# Reading a helical interface through nanobody substitutions

The surface covered by this nanobody belongs to a DUF3077 domain-containing protein. It is built from helices, which present a patch of oily side chains alongside acidic residues and small polar ones. All structures and binding effects described here were predicted by computation, and none was measured in an experiment.

Target sequence: MFKPTPNPPPSVFTIADDIDDEALMINSFETFSSVSTLLLDLSEDLDGKHRDAALAIHQLSALGTLMVIRMLDRQAAI

Starting nanobody: EVQLVESGGGLVQPGRSLTLSCAASGSTSSRNLDGWYRQAPGKQRELVAAIYKGSPVYADSVKGRFTISRDNAKNSIYLQMNSLRPEDTALYYCARRLLDGKMRTYWGQGTQVTVSS

Modelled complex:
Amino acid sequence: MFKPTPNPPPSVFTIADDIDDEALMINSFETFSSVSTLLLDLSEDLDGKHRDAALAIHQLSALGTLMVIRMLDRQAAI
Amino acid sequence: EVQLVESGGGLVQPGRSLTLSCAASGSTSSRNLDGWYRQAPGKQRELVAAIYKGSPVYADSVKGRFTISRDNAKNSIYLQMNSLRPEDTALYYCARRLLDGKMRTYWGQGTQVTVSS
């Protein structure tokens, strides 16, 4: 017997419906850049395999940063 | 408003090094996405390197040879270019993208780098 899903609780969250794609890209960039910075900082306190893993994740996040920058640049018609 | 002035370009031989500087002036912000772009004749402008809160990213073509840095006290952005190749010849632009408000990108006028024998 399938149980009905209850309605979500009321929310006062408001997301700007007029936020454009560039603003969303900037927020995505900040997310990737923050992760990259934190992992680079973390790697300075690590050694061995854990340092290698932190540096690898840092590189993946830096790639995400590059992709968003490229999208921002394409939108500006450079 | 932000103004950017690049310097340090010139004519150099392959394998040599140059340091580009970009002096920024105007409003201060802690959320600047700063970068170096280049445009070779007949090509589109391309990203070389960018930096945000001490975290740099590089185009594949320059990774391991170029280093971007930022001095917040001097409000300046630098590009150390090592092991220069003829294909690095281009007009180099500094850019600052402000992330604190609506997205505004400011560009400098560019500094020429020519790598030739």

Residues are numbered sequentially along each chain, without an antibody numbering scheme. The target's hydrophobic patch included Ile26, Phe29, Leu66, Ile69 and Leu72, with the acidic Glu22, Glu30 and Asp73 nearby. The nanobody met this surface with its binding loops, CDR1 to CDR3, and part of its framework. Each candidate was made from, and compared with, the parent sequence, meaning the best design up to that point.

## Arg97→Ile

Replacing Arg97 in CDR3 with isoleucine was predicted to impair binding severely. The arginine had rested against target Leu72 and formed a salt bridge with Asp73. Isoleucine offers a greasy surface but no charge, which probably accounted for the loss, although the candidate could not be placed reliably on the target.

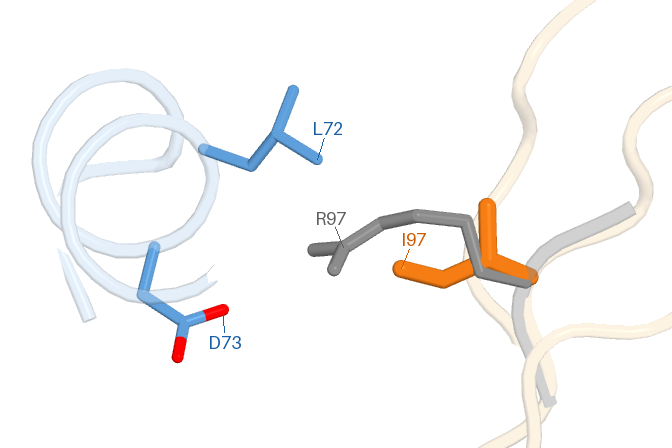
Arg97→Ile laid onto the parent's pose, with the old side chain in gray, the new one in orange, and target Leu72 and Asp73 in blue. Throughout, dashed lines are the polar contacts of just the one model drawn; the description keeps to bonds found in a majority of the models.

## Leu33→Phe

The Leu33→Phe candidate came out behind in the prediction. In CDR1, the binder's Leu33 had nestled against target Phe29 and Ile69. The new model was too uncertain to assign contacts, but a rigid ring may have fitted that spot less well.

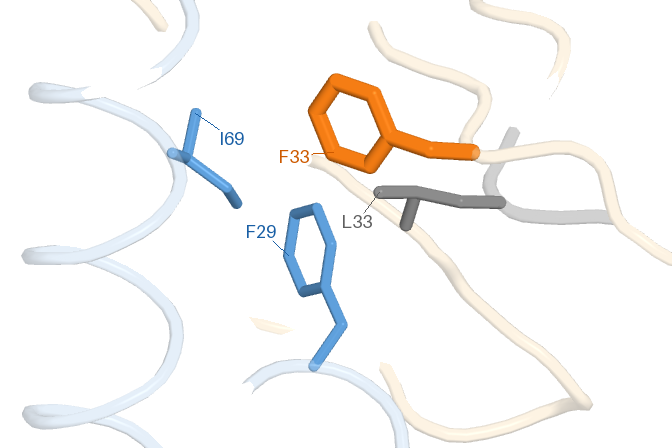
Leu33→Phe beside target Phe29 and Ile69.

## Val57→Gly

With Val57→Gly in CDR2, the modelled interaction got much weaker. Valine had covered target Ala62, Thr65 and Leu66, and no dependable arrangement emerged without it. Glycine removes the side chain and loosens the backbone, and either effect could have contributed.

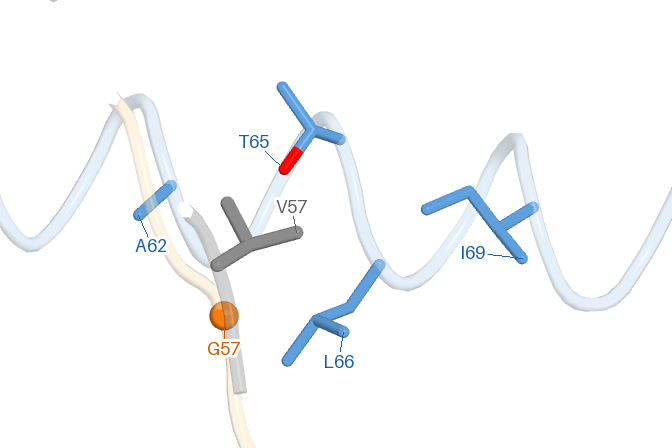
Val57→Gly with target Ala62, Thr65, Leu66 and Ile69.

## Tyr58→Val

Tyr58→Val left predicted binding essentially unchanged. This CDR2 position only grazed target Leu66, whether it held tyrosine or valine. A hydrogen bond appeared between binder Ser55 and target Thr37, but it brought no clear advantage, and the substitution was not kept.

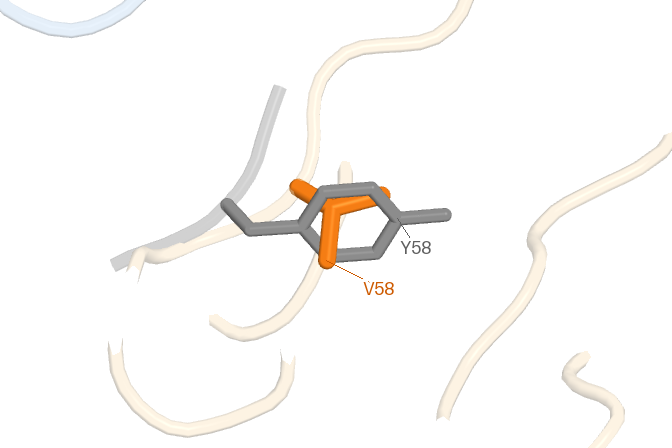
Tyr58→Val, with no target residue close enough to draw.

## Tyr58→Leu

Tyr58→Leu also finished about level with the parent sequence in the prediction. Leucine made the same glancing contact with target Leu66, suggesting that this side chain contributed little to the interface. Tyrosine stayed.

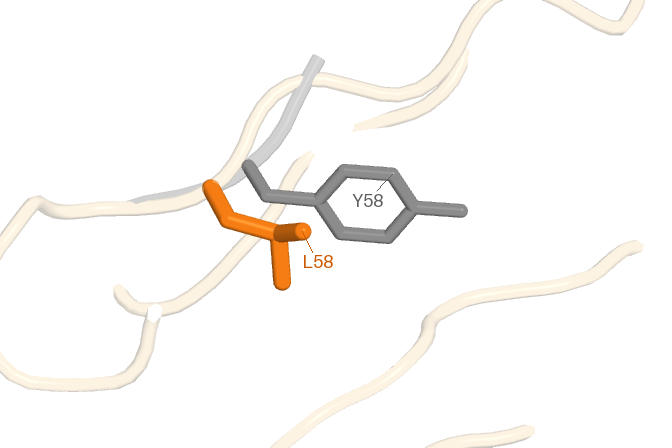
Tyr58→Leu, with no target residue near enough to be shown.

## Leu33→Ile + Leu99→Asn

Together, Leu33→Ile + Leu99→Asn were predicted to diminish binding. Both leucines had touched target Phe29, with Leu33 also meeting Ile69 and the CDR3 residue Leu99 meeting Ile26. Isoleucine branches closer to the backbone, while asparagine brings a polar amide to an oily surface. The candidate's placement was uncertain, and neither substitution could be blamed individually.

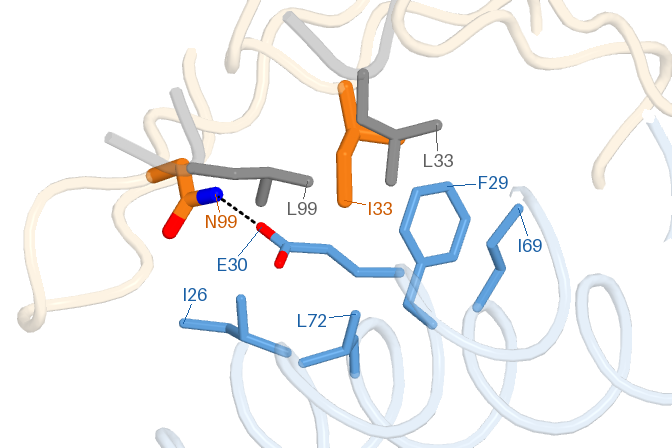
Leu33→Ile + Leu99→Asn among target Ile26, Phe29, Glu30, Ile69 and Leu72.

## Leu33→Trp + Tyr58→Val

The prediction put Leu33→Trp + Tyr58→Val far behind. Because Tyr58→Val had been neutral alone, tryptophan was the likelier cause. Its large ring system may have been too much for the space leucine occupied against target Phe29 and Ile69, though no trustworthy structure was available to confirm this.

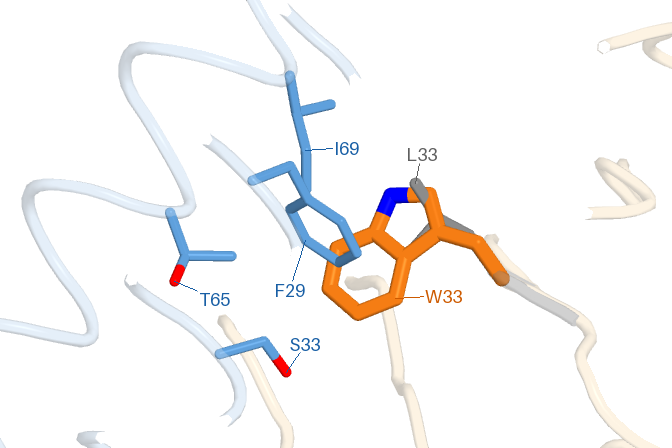
Leu33→Trp overlaid on the parent's pose, with target Phe29, Ser33, Thr65 and Ile69.

## Ser55→Asn

Ser55→Asn in CDR2 was predicted to improve binding. Serine had only skimmed target Ser33, Ser36 and Thr37, whereas asparagine formed hydrogen bonds to Thr37 and the backbone of Ser33. Its longer side chain, which can both donate and accept hydrogen bonds, apparently reached this polar stretch more easily. The candidate became the parent sequence.

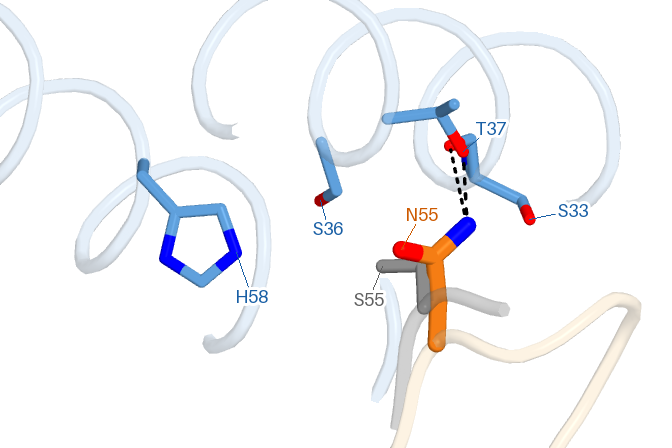
Ser55→Asn near target Ser33, Ser36, Thr37 and His58.

## Leu33→Lys

The modelled interaction got far weaker with Leu33→Lys. Leucine's hydrophobic contact with target Phe29 and Ile69 gave way to a complex too uncertain to interpret. Burying a charged amine against those nonpolar residues would probably be costly.

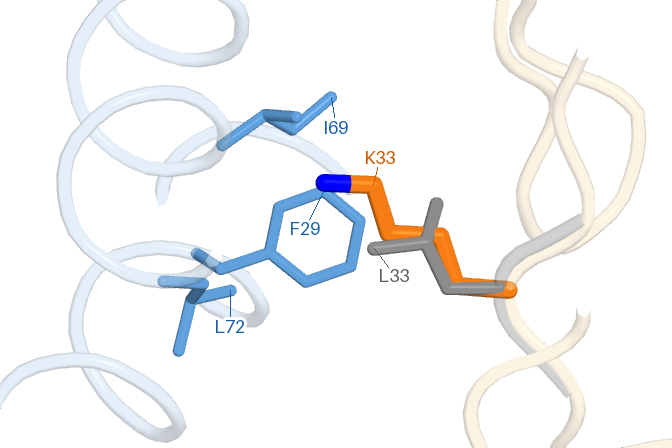
Leu33→Lys placed on the parent's pose, next to target Phe29, Ile69 and Leu72.

## Leu33→Phe, with Asn55 present

On the parent sequence carrying Asn55, Leu33→Phe was predicted to impair binding. This time the model placed the ring against target Phe29 and Ile69, the same partners leucine had. The contacts alone therefore did not explain the loss, though a poorer shape match is plausible.

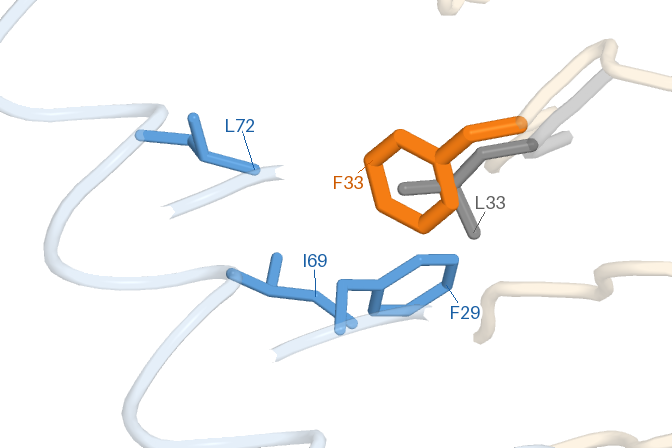
Leu33→Phe alongside target Phe29, Ile69 and Leu72.

## Arg97→His

Arg97→His came out far behind in the prediction and yielded no reliable binding geometry. Histidine is shorter than arginine and mostly uncharged at neutral pH. It probably could not reproduce the combination of lying along target Leu72 and pairing with Asp73.

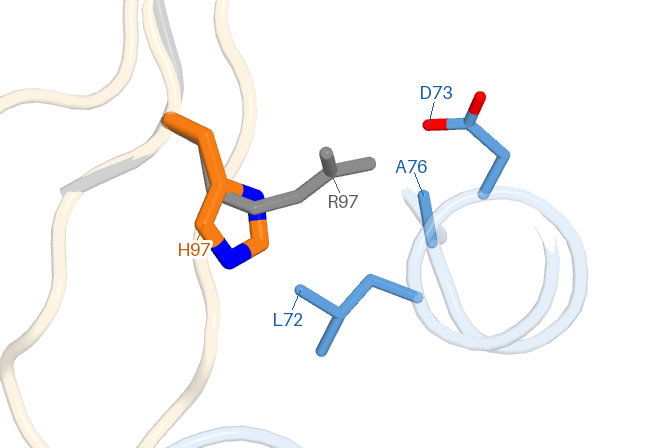
Arg97→His superimposed on the parent's pose, with target Leu72, Asp73 and Ala76.

## Val57→Trp

Val57→Trp was predicted to diminish binding. Tryptophan retained valine's contacts with target Ala62, Thr65 and Leu66, reached Phe29, and added a hydrogen bond to the backbone of Ala62. Those gains did not account for the outcome. Taken with the glycine result, it suggested that the site suited a side chain of modest size.

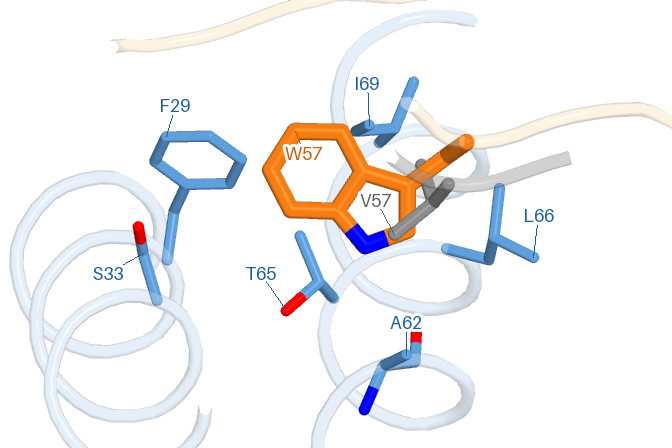
Val57→Trp with target Phe29, Ala62, Thr65, Leu66 and their neighbors.

## Arg97→Ile, with Asn55 present

Introducing Arg97→Ile into the Asn55 parent sequence made the modelled interaction much weaker. As before, the candidate found no convincing placement. The added CDR2 hydrogen bonds apparently could not make up for removing the charge that paired with target Asp73.

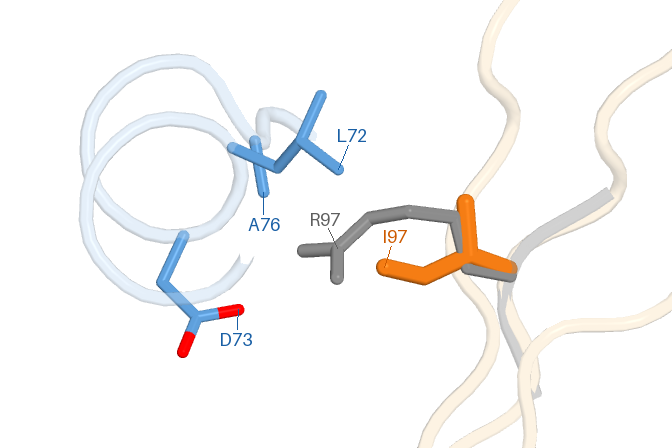
Arg97→Ile mapped onto the parent's pose, near target Leu72, Asp73 and Ala76.

## Thr105→Pro

Thr105→Pro in CDR3 was predicted to boost binding. Threonine had brushed target Ala76, and proline brushed both Ala76 and Ile78. Such light contacts hardly explained the gain, though proline might have steadied the loop by restricting its backbone. The substitution joined Asn55 in the parent sequence.

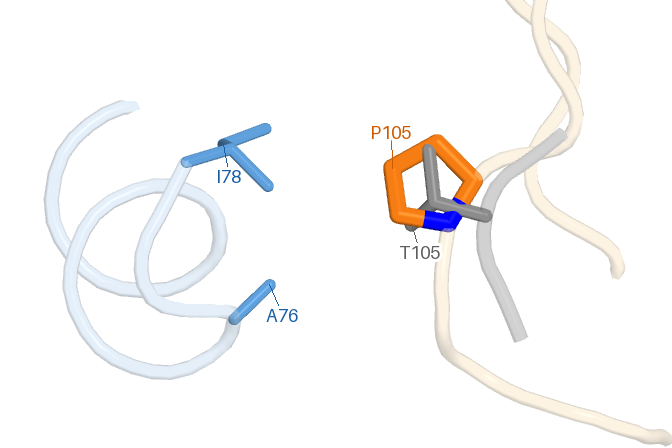
Thr105→Pro beside target Ala76 and Ile78.

## Met103→Ile + Pro105→Ser

The CDR3 pair Met103→Ile + Pro105→Ser came out ahead in the prediction. Methionine had leaned on target Glu22 and Ile26. Isoleucine kept those partners, added Met25 and Leu72, and hydrogen-bonded to Glu22 through its own backbone, while binder Ser105 had no persistent contact with the target.

Elsewhere, binder Lys53 gained a salt bridge with target Glu30, and binder Asn55 gained a further hydrogen bond to target Ser33 and contact with Ser36. Binder Arg97 lost a hydrogen bond to the backbone of target Leu72, and binder Trp107 lost contact with target Ile78. This comparison could not separate the two substitutions, and both were carried forward.

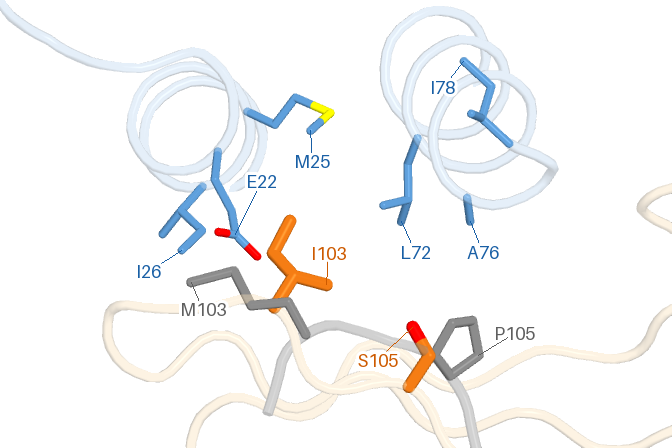
Met103→Ile + Pro105→Ser with target Glu22, Met25, Ile26, Leu72, Ala76 and Ile78.

## Leu33→Thr

Leu33→Thr was predicted to diminish binding sharply, and the candidate's contacts could not be assigned with confidence. Threonine is shorter and more polar than leucine, so it probably covered target Phe29 and Ile69 poorly.

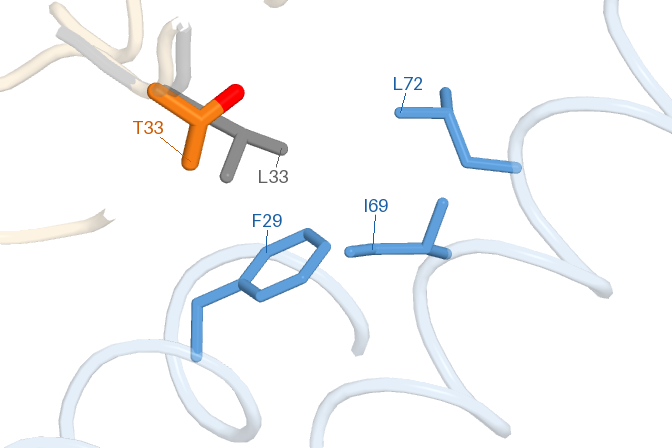
Leu33→Thr laid over the parent's pose, with target Phe29, Ile69 and Leu72.

## Ile103→Met

With Ile103→Met, and Ser105 left in place, the modelled interaction got far weaker. Methionine kept the backbone hydrogen bond to target Glu22 and still touched Glu22 and Leu72, but no longer engaged Met25 or Ile26. The salt bridge from binder Lys53 to target Glu30 also disappeared, as did the contact between binder Asn55 and target Ser36.

This candidate isolated position 103, showing that the prediction strongly preferred isoleucine when Ser105 was present. The compact, branched side chain may have seated the nanobody better than flexible methionine did. Ile103 was retained.

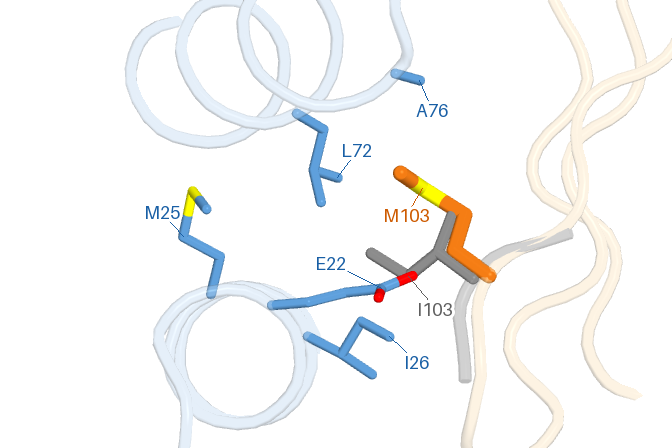
Ile103→Met among target Glu22, Met25, Ile26, Leu72 and Ala76.

## Ser55→Asn + Met103→Ile + Thr105→Ser

The best design overall differed from the starting nanobody by these three substitutions. It came out far ahead of the start in the prediction, although confidence in its modelled interface was only moderate.

Final nanobody: EVQLVESGGGLVQPGRSLTLSCAASGSTSSRNLDGWYRQAPGKQRELVAAIYKGNPVYADSVKGRFTISRDNAKNSIYLQMNSLRPEDTALYYCARRLLDGKIRSYWGQGTQVTVSS

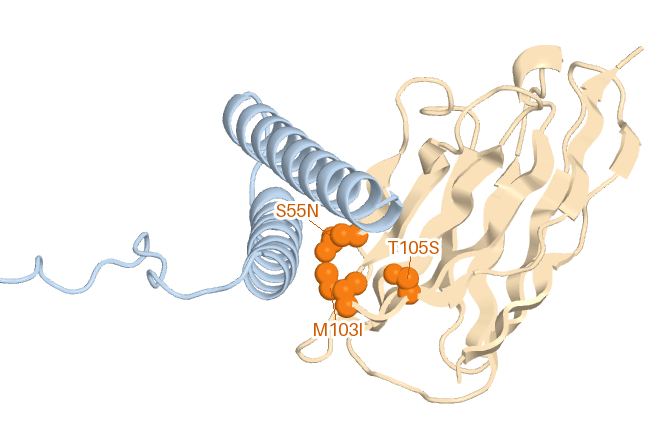
The whole final complex, with the target in pale blue, the binder in pale orange, and side chains that differ from the start as orange spheres.

## What this target wants from a binder

The predictions favored medium-sized aliphatic side chains over the hydrophobic patch: binder Leu33 on target Phe29 and Ile69, binder Val57 on target Ala62, Thr65 and Leu66, and binder Ile103 on target Met25, Ile26 and Leu72. The binder's Leu47 and Leu99 also covered this patch, but neither was tested alone.

Around that core, they favored a long, positively charged arginine at binder position 97 facing target Asp73, and an asparagine at position 55 reaching target Ser33 and Thr37. Further polar contacts in the final model came from positions that were never varied: binder Arg31, Tyr52 and Lys53 with target Glu30, binder Tyr37 with target Asp73, and binder Lys102 with target Glu22. Binder position 58 tolerated valine and leucine, while position 105 could affect the outcome despite scarcely meeting the target.

The predictions argued against aromatic, charged or small polar residues at binder position 33, glycine or tryptophan at 57, isoleucine or histidine at 97, and methionine at 103 alongside Ser105. On this surface, they appeared to reward matching shape and charge more than adding bulk.